# Nanobody substitutions against a Chloroflexota response regulator

The target is a response regulator from a Chloroflexota bacterium, possibly a single domain of the protein.

Target sequence: MATIVFCEDQGVVRELIWVAMKPTPHLIKVAADGQEGLELIVRMRPQLIVTDVVMPRMGGFKLAAAVRHAASLRHIPIVFMTASLQPDEIGQFAAHGAIAHIAKPFSPNELRETISDVLTGTRQHMDARFATVR

Starting nanobody, numbered sequentially along the chain: QVQLQESGGGLVQAGGSLRLSCAVSGIIFSASDFYWYRQAPGKQRELVAIILTDDGTFYADSAKGRFTISRDNTKNTVYLQMDNLKPEDTAVYYCNADYRNFFYWGQGTQVTVSS

Folding the sequences together gives this model.
Amino acid sequence: MATIVFCEDQGVVRELIWVAMKPTPHLIKVAADGQEGLELIVRMRPQLIVTDVVMPRMGGFKLAAAVRHAASLRHIPIVFMTASLQPDEIGQFAAHGAIAHIAKPFSPNELRETISDVLTGTRQHMDARFATVR
Amino acid sequence: QVQLQESGGGLVQAGGSLRLSCAVSGIIFSASDFYWYRQAPGKQRELVAIILTDDGTFYADSAKGRFTISRDNTKNTVYLQMDNLKPEDTAVYYCNADYRNFFYWGQGTQVTVSS
């Protein structure tokens, strides 16, 4: 069981997240933008953050930067959800400290598999920035 | 058990050249996209170059015309050839793989360009 904070502004995608995660033992919180997401992350200290890139008020990159700058939060793995296939844009996910990315649209199985891989494999994946900062 | 190990960094005079290597294990090399990043002290990590599974390449403006990314699928190694080096190229250089949508990082190699 893990606490997972999702950040997604589109209602249809939020419903897909609920459907996908319903059969899992995880505690799910879904924020509508990065500002609400950051408030939830600070309060709940989740084991995983899954965020869209483009959202009103605070997008996914600003959210990731805020998480990475806070000593108590910067260890939390981040996954970006994206419709983009552009290599340079995907490279910005890595630069902002994401452990993985998910292409939109995604199926419930694809979401669950990615989340399971992050939660079981987090100890095996290393961002050089995380390794050095410790 | 994924490992990316950079090598080839060091001290070089301005105008010189250096070739970085990134030895990769624990993933399917030919199915991965590879990235070089760099980070100078006090600055944010920045993208330098990309090589895709189809050998398509992309370069940051600061690297264009001076740096060349390549790979050798038989050695599971990614290279960054850096020519006409400048003091502002001084940074820790990191190799990164995007394999099946997960990112894997090397430990970095220091490049220092003296004036």
């Amino acid at each position: 069981m893990a606490t997972i904070v999702f950040c997604e502004d589109q209602g249809v995608v939020r419903e897909l997240i609920w459907v996908a995660m319903k059969p899992t033992p995880h505690l799910i919180k879904v924020a509508a933008d990065g500002q609400e997401g950051l408030e939830l992350i600070v309060r709940m200290r989740p084991q995983l953050i899954v965020t869209d890139v483009v959202m009103p008020r605070m997008g996914g990159f600003k959210l990731a930067a805020a998480v990475r700058h806070a000593a108590s939060l910067r260890h939390i793995p981040i996954v970006f959800m994206t419709a983009s296939l552009q290599p340079d844009e995907i490279g910005q996910f890595a630069a902002h400290g994401a452990i993985a990315h998910i292409a939109k649209p995604f199926s419930p199985n694809e979401l669950r598999e990615t989340i399971s891989d992050v939660l079981t494999g987090t100890r095996q994946h290393m961002d050089a920035r995380f390794a050095t900062v410790r | 058990q994924v490992q990316l190990q950079e090598s080839g960094g060091g001290l070089v005079q301005a105008g010189g050249s250096l070739r970085l290597s990134c030895a990769v294990s624990g993933i399917i090399f030919s199915a991965s996209d590879f990235y070089w990043y760099r980070q100078a002290p006090g600055k944010q990590r920045e993208l330098v170059a990309i090589i895709l599974t189809d050998d398509g390449t992309f370069y940051a403006d600061s690297a264009k015309g001076r740096f060349t990314i390549s790979r050798d699928n038989t050695k599971n190694t990614v290279y960054l050839q850096m020519d006409n080096l400048k003091p502002e190229d001084t940074a820790v250089y990191y190799c990164n793989a995007d394999y099946r949508n997960f990112f894997y990082w090397g430990q970095g190699t220091q490049v220092t360009v003296s004036s």

All structures and outcomes here are computed predictions, and none comes from an experiment.

## 1. Leu52Phe/Asp98Asn/Phe102Val/Phe103Leu

What happens when the binder takes Leu52Phe in CDR2 together with Asp98Asn/Phe102Val/Phe103Leu in CDR3?

Result: Computed binding goes down sharply, and the variant cannot be placed reliably on the target. In the starting design, binder Leu52 rests on target Pro87, and Asp98 hydrogen-bonds to target His101. The binder's Phe102 and Phe103 cover neighbouring, largely nonpolar patches. Shrinking both probably costs packing, but no single substitution can be blamed.

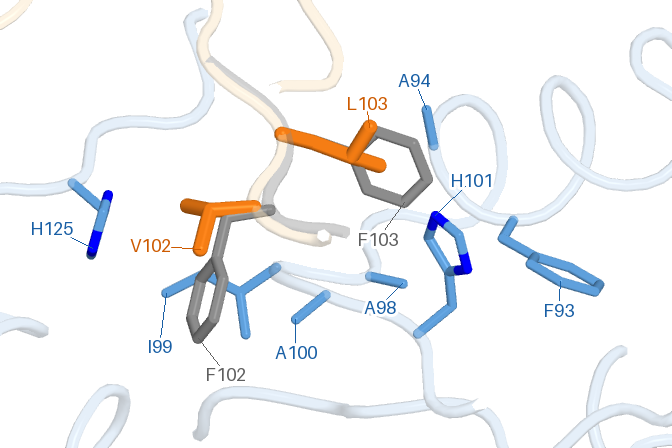
Phe103Leu and Phe102Val overlaid on the earlier pose near target Phe93, Ile99, His101 and His125, with old side chains gray, new ones orange and target residues blue. Each close-up shows one of several predicted models, with close polar atoms joined by dashes; some don't hold up in repeat predictions, and the text doesn't count them.

## 2. Ile28Thr

How does the starting design respond to Ile28Thr, which puts a smaller, polar side chain in CDR1?

Result: Predicted affinity is lower. Neither isoleucine nor threonine touches the target consistently here, so the contacts do not explain the loss. Ile28 stays.

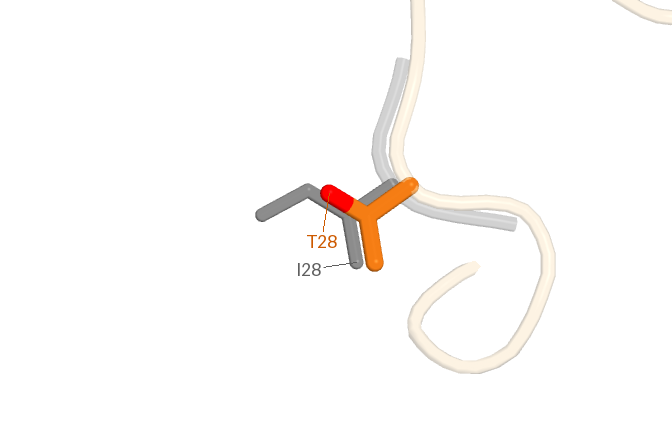
Ile28Thr, with no target residue near enough to draw.

## 3. Phe102Ser

What does Phe102Ser, in the binder's CDR3, do on its own?

Result: The variant underperforms badly in silico, leaving its position on the target uncertain. The original ring lies against target Ile99, Ala100 and His125, and against Thr114, Asp117 and Val118 on a helix. Serine is probably too small and polar to cover this surface.

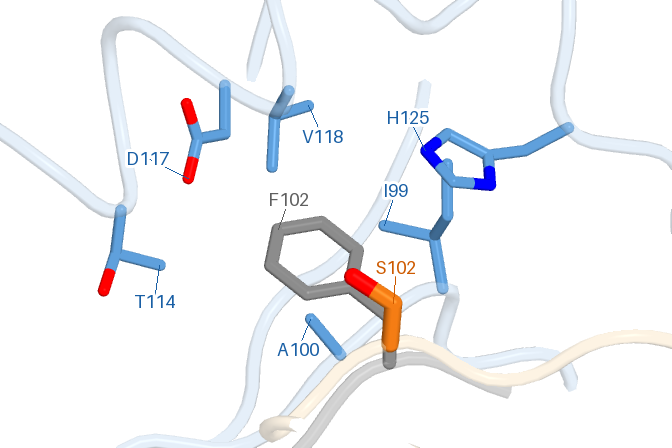
Phe102Ser overlaid on the earlier pose, with target Ile99, Ala100, Thr114, Asp117, Val118 and His125.

## 4. Leu52Ile/Asp98Asn/Phe102Asp/Tyr104Glu

How does the binder fare with Leu52Ile in CDR2 and Asp98Asn/Phe102Asp/Tyr104Glu in CDR3?

Result: The predicted loss is large, and no dependable complex emerges. Besides altering the residues that meet target Pro87 and His101, the variant swaps two rings for acids. Binder Asp102 would sit near target Val118 and the like-charged Asp117, while Glu104 replaces a ring that leans on target His125. Either could hurt, though their effects are not separated.

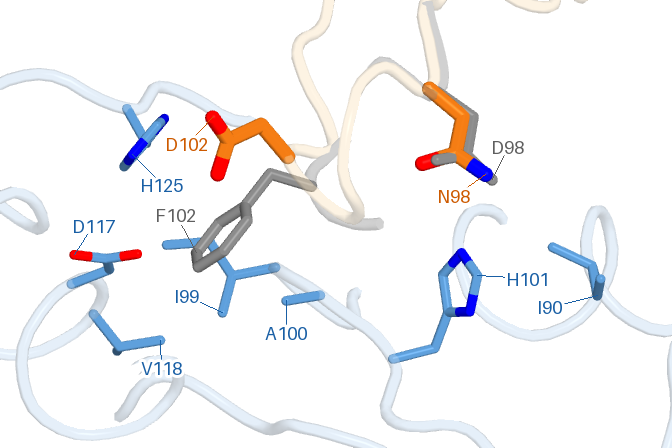
Phe102Asp and Asp98Asn overlaid on the earlier pose, near target His101, Asp117, Val118 and His125.

## 5. Tyr104Lys

What follows from Tyr104Lys alone, which adds a positive charge to CDR3?

Result: Computed binding falls steeply, and the model finds no convincing binding mode. Binder Tyr104 lies against target His125, in a loop near the end of the target chain. A flexible lysine lacks that flat face, so the ring may matter more than its modest contact suggests.

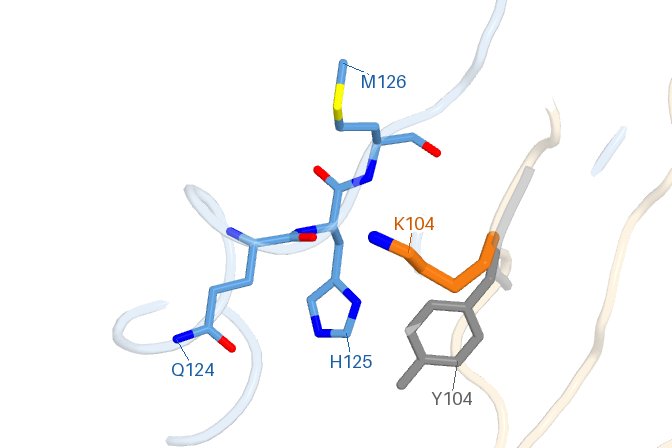
Tyr104Lys overlaid on the earlier pose, beside target Gln124, His125 and Met126.

## 6. Phe103Ile

What is the effect of Phe103Ile, an exchange of one hydrophobic CDR3 residue for another?

Result: Predicted affinity is far lower, with no trustworthy placement. Binder Phe103 fills a pocket between a target helix (Ile90, Phe93, Ala94) and the stretch from Ala98 to His101, while its backbone hydrogen-bonds to that of target Ile99. Isoleucine is shorter and branches near the backbone, so it probably cannot fill the same space.

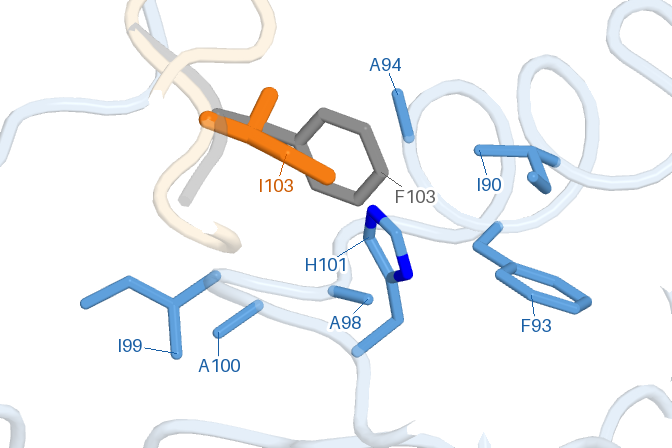
Phe103Ile overlaid on the earlier pose, among target Ile90, Phe93, Ala94 and Ala98 to His101.

## 7. Asp33Asn

Does Asp33Asn, which removes a negative charge from CDR1, change the prediction?

Result: Computed binding goes up markedly, and this becomes the best design so far. Neither side chain at position 33 makes lasting contact with the target. Elsewhere, target Asp127 loses its salt bridge to binder Arg45 and gains a hydrogen bond to binder Trp105. Removing the charge may improve electrostatics or settle the binder's loops, but the contacts offer no direct explanation.

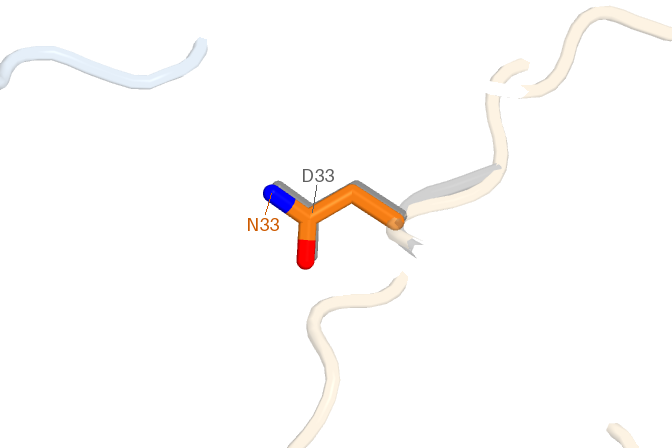
Asp33Asn, with no target residue close enough to show.

## 8. Asp55Gly/Phe58Lys/Asp98Glu/Asn101Ser

With Asn33 in place, what comes of Asp55Gly/Phe58Lys in CDR2 plus Asp98Glu/Asn101Ser in CDR3?

Result: The variant outperforms the best design so far in silico, and all four substitutions carry forward. Binder Phe58, which had come to rest against target Asp88, gives way to a lysine that forms a salt bridge with it. Binder Glu98 keeps the hydrogen bond to target His101, and Ser101 keeps the backbone pairing with that histidine. Position 55 has no regular contact before or after. The salt bridge is a plausible source of the gain, but it is not tested alone.

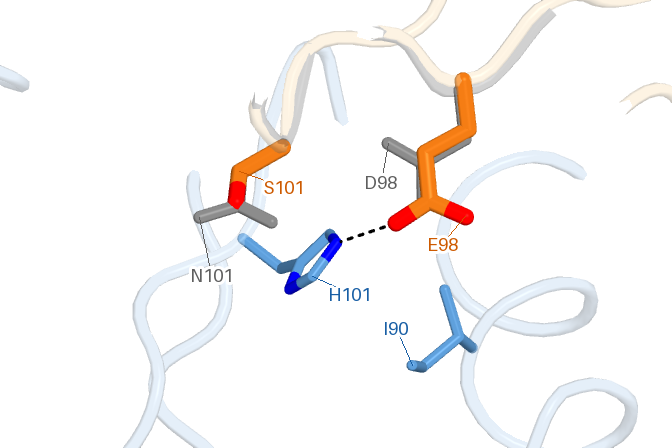
Asn101Ser and Asp98Glu, with target Ile90 and His101.

## 9. Leu52Thr/Phe102Pro/Phe103Leu/Tyr104Lys

How does the updated binder respond to Leu52Thr in CDR2 and Phe102Pro/Phe103Leu/Tyr104Lys in CDR3?

Result: It underperforms by a wide margin in silico, and its docking becomes uncertain. The variant removes the consecutive rings that meet target Val118, the Phe93 pocket and His125, and shortens the side chain against target Pro87. Proline may also distort the binder's backbone where it pairs with the target. Tyr104Lys was damaging alone, but its share here is unknown.

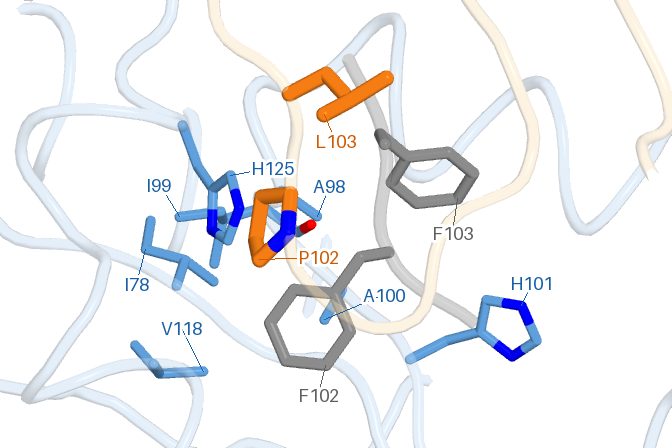
Phe102Pro and Phe103Leu overlaid on the earlier pose, near target Ile99, His101, Val118 and His125.

## 10. Tyr35Ser

What happens with Tyr35Ser, which keeps a hydroxyl in CDR1 but removes the ring?

Result: Predicted affinity drops a long way. Binder Tyr35 lies against target Gly91, where the absence of a side chain lets a ring approach the helix closely. Serine makes no consistent contact, presumably because it is too short. CDR3 shifts too: binder Phe102 picks up target Ile99, and Tyr104 moves from target His125 to Gln124.

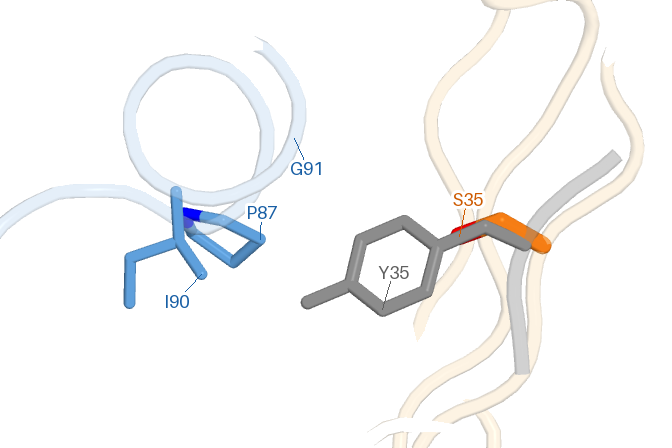
Tyr35Ser, with target Pro87, Ile90 and Gly91.

## 11. Phe103Ala

What does Phe103Ala do, trimming this CDR3 side chain to a methyl group?

Result: The predicted loss is severe, and the binder has no well-defined position. Alanine could in principle keep the backbone hydrogen bond to target Ile99, but would leave the pocket by Ile90, Phe93 and Ala94 mostly empty. As with isoleucine, the inference is that the ring's packing is needed.

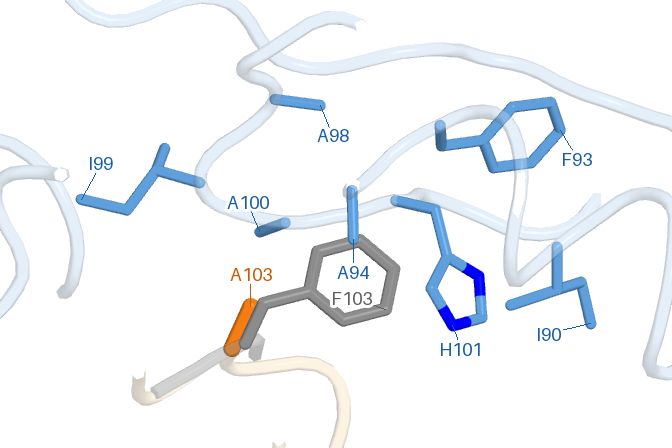
Phe103Ala overlaid on the earlier pose, among target Ile90, Phe93, Ala94 and Ala98 to His101.

## 12. Glu98Asp

How does Glu98Asp, which restores the shorter acid in CDR3, compare with the best design so far?

Result: Computed binding goes up, and Asp98 is carried forward. Both acids touch and hydrogen-bond to target His101. With aspartate, binder Tyr35 regains a hydrogen bond to the backbone of target Pro87 that the starting design had. Binder Arg100 also forms a backbone hydrogen bond to target Arg123, although this brings like charges close. The shorter side chain may let the binder seat better. The gain in variant 8 therefore probably came despite Asp98Glu.

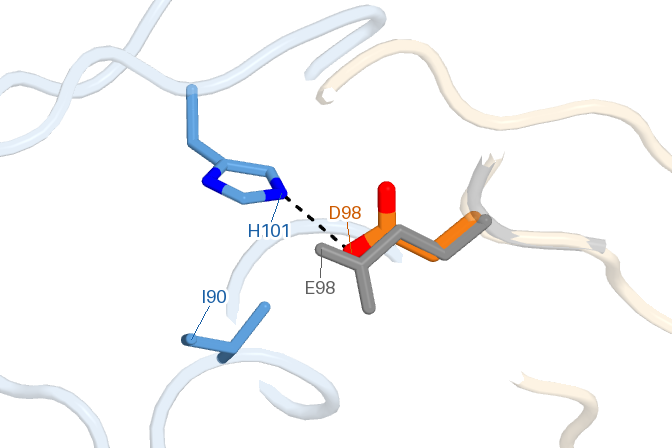
Glu98Asp, with target Ile90 and His101.

## 13. Ile50Leu

Does Ile50Leu, which moves a side-chain branch in CDR2, make a difference?

Result: Predicted affinity is about the same, so Ile50 stays. Both isomers sit against target Pro87 and Asp88, suggesting that either shape suits this end of the helix. Binder Tyr35 and Lys58 add packing with those target residues, respectively, while Arg100 loses both its hydrogen bond and its like-charge approach to target Arg123.

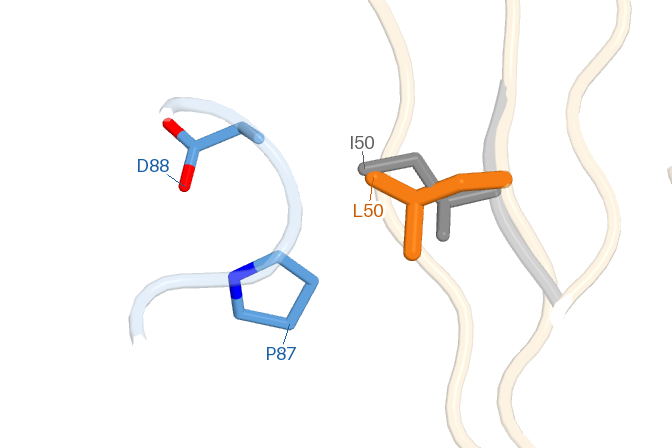
Ile50Leu, with target Pro87 and Asp88.

## 14. Ile28Thr/Ala31Thr/Leu52Met/Ser101Gly

What is the combined effect of Ile28Thr/Ala31Thr in CDR1, Leu52Met in CDR2 and Ser101Gly in CDR3?

Result: Computed binding is essentially unchanged, and the substitutions are not kept. Binder positions 28 and 31 still make no regular contact, and Met52 meets target Pro87 as leucine did. Gly101 loses packing against target His101 but keeps the backbone hydrogen bond, suggesting that the main chain matters most there. Binder Arg100 loses its hydrogen bond to target Arg123. Since Ile28Thr alone was a predicted loss, its effect may depend on context or be offset here.

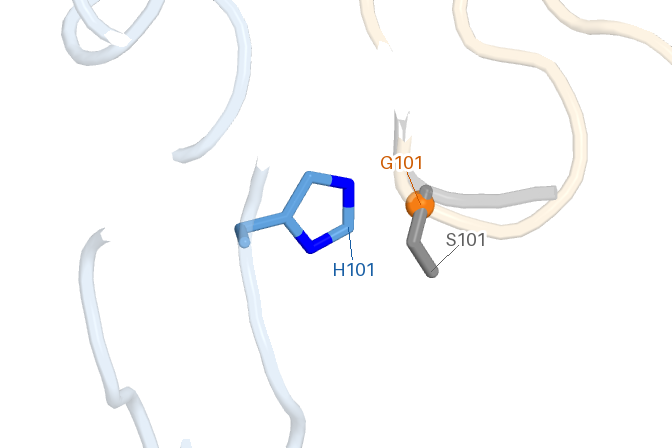
Ser101Gly, beside target His101.

## 15. Tyr35Met/Arg100Asn/Ser101Ile/Phe103Leu

What happens when Tyr35Met in CDR1 accompanies Arg100Asn/Ser101Ile/Phe103Leu in CDR3?

Result: The variant underperforms heavily in silico. Binder Met35 touches target Ile90, giving up tyrosine's contact with Gly91 and hydrogen bond to Pro87. Binder Asn100 loses target Arg123 and only grazes His101, while Ile101 keeps the backbone pairing and leans on target Ala100. Binder Leu103 stays in the pocket but no longer reaches target Ile90, Ala100 or His101. Losing the two rings is a likely cause, consistent with earlier single substitutions, though neither is isolated here.

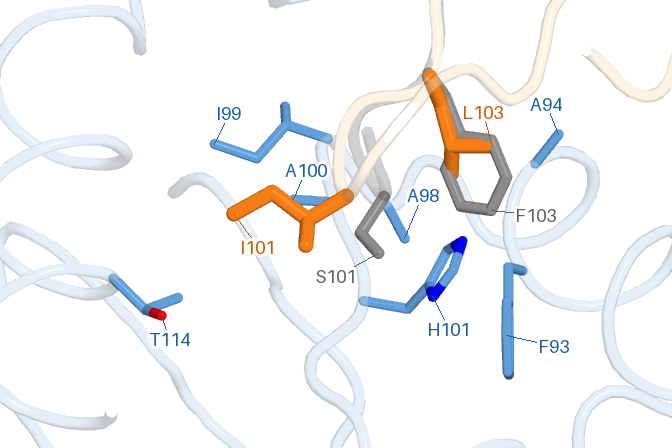
Phe103Leu and Ser101Ile, near target Phe93, Ala94, Ala98 to His101 and Thr114.

## 16. Phe103Tyr

What does Phe103Tyr, which adds a hydroxyl to the CDR3 ring, do to the prediction?

Result: Predicted affinity is much lower, and Phe103 stays. Tyrosine keeps most of the pocket contacts, and trades packing against target Ile90 for a hydrogen bond to its backbone. Elsewhere, binder Arg45 loses contact with target Arg129, and Arg100 loses its hydrogen bond to target Arg123. Burying a hydroxyl in a snug, nonpolar pocket may cost more than the new bond returns.

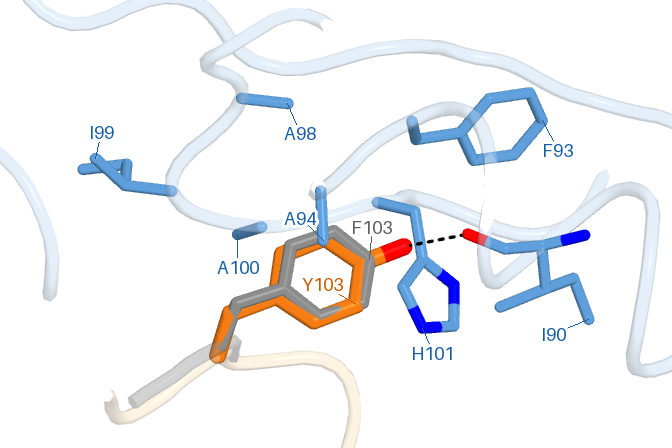
Phe103Tyr, among target Ile90, Phe93, Ala94 and Ala98 to His101.

## What the predictions favor

The best design overall is variant 12, which differs from the start by Asp33Asn/Asp55Gly/Phe58Lys/Asn101Ser. Its computed binding is far stronger, and its interface is modelled with confidence.

Final sequence: QVQLQESGGGLVQAGGSLRLSCAVSGIIFSASNFYWYRQAPGKQRELVAIILTDGGTKYADSAKGRFTISRDNTKNTVYLQMDNLKPEDTAVYYCNADYRSFFYWGQGTQVTVSS

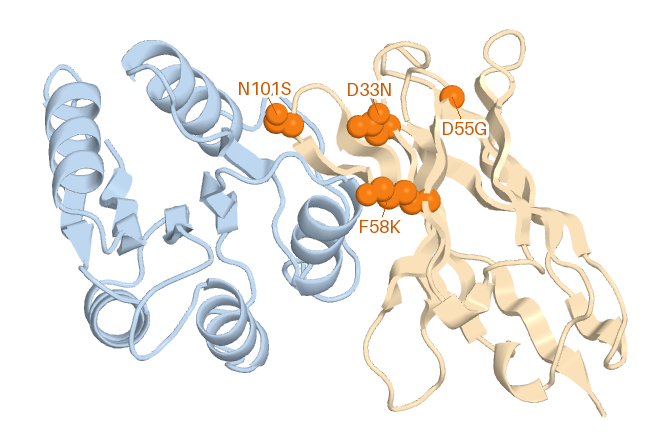
The final complex, with the target pale blue, the binder pale orange and side chains that differ from the start as orange spheres.

The predictions favor an aromatic CDR3 running alongside target Ile99 to His101. Binder position 103 needs phenylalanine in the pocket by target Ile90, Phe93 and Ala94, as smaller residues and tyrosine all fare poorly. Phe102 covers the patch around target Val118, and Tyr104 meets the loop at Gln124 and His125. Target His101 is better served by aspartate than glutamate at binder position 98, and pairs with the backbone of position 101, where the side chain seems less important.

Along the target helix from Pro87 to Ala95, the models favor binder Tyr35 against Gly91 and aliphatic residues at positions 50 and 52 against Pro87. Lys58 complements target Asp88, although its benefit is seen only in combination. Framework Tyr37, Arg45, Leu47 and Trp105 also make contact but were never varied. Neutral asparagine is strongly preferred to aspartate at binder position 33, despite making no steady contact.

The changes to avoid, on these predictions, are shrinking the binder's rings at positions 35, 102 and 103, replacing Tyr104 with a charged residue, and adding a polar group to the ring at position 103.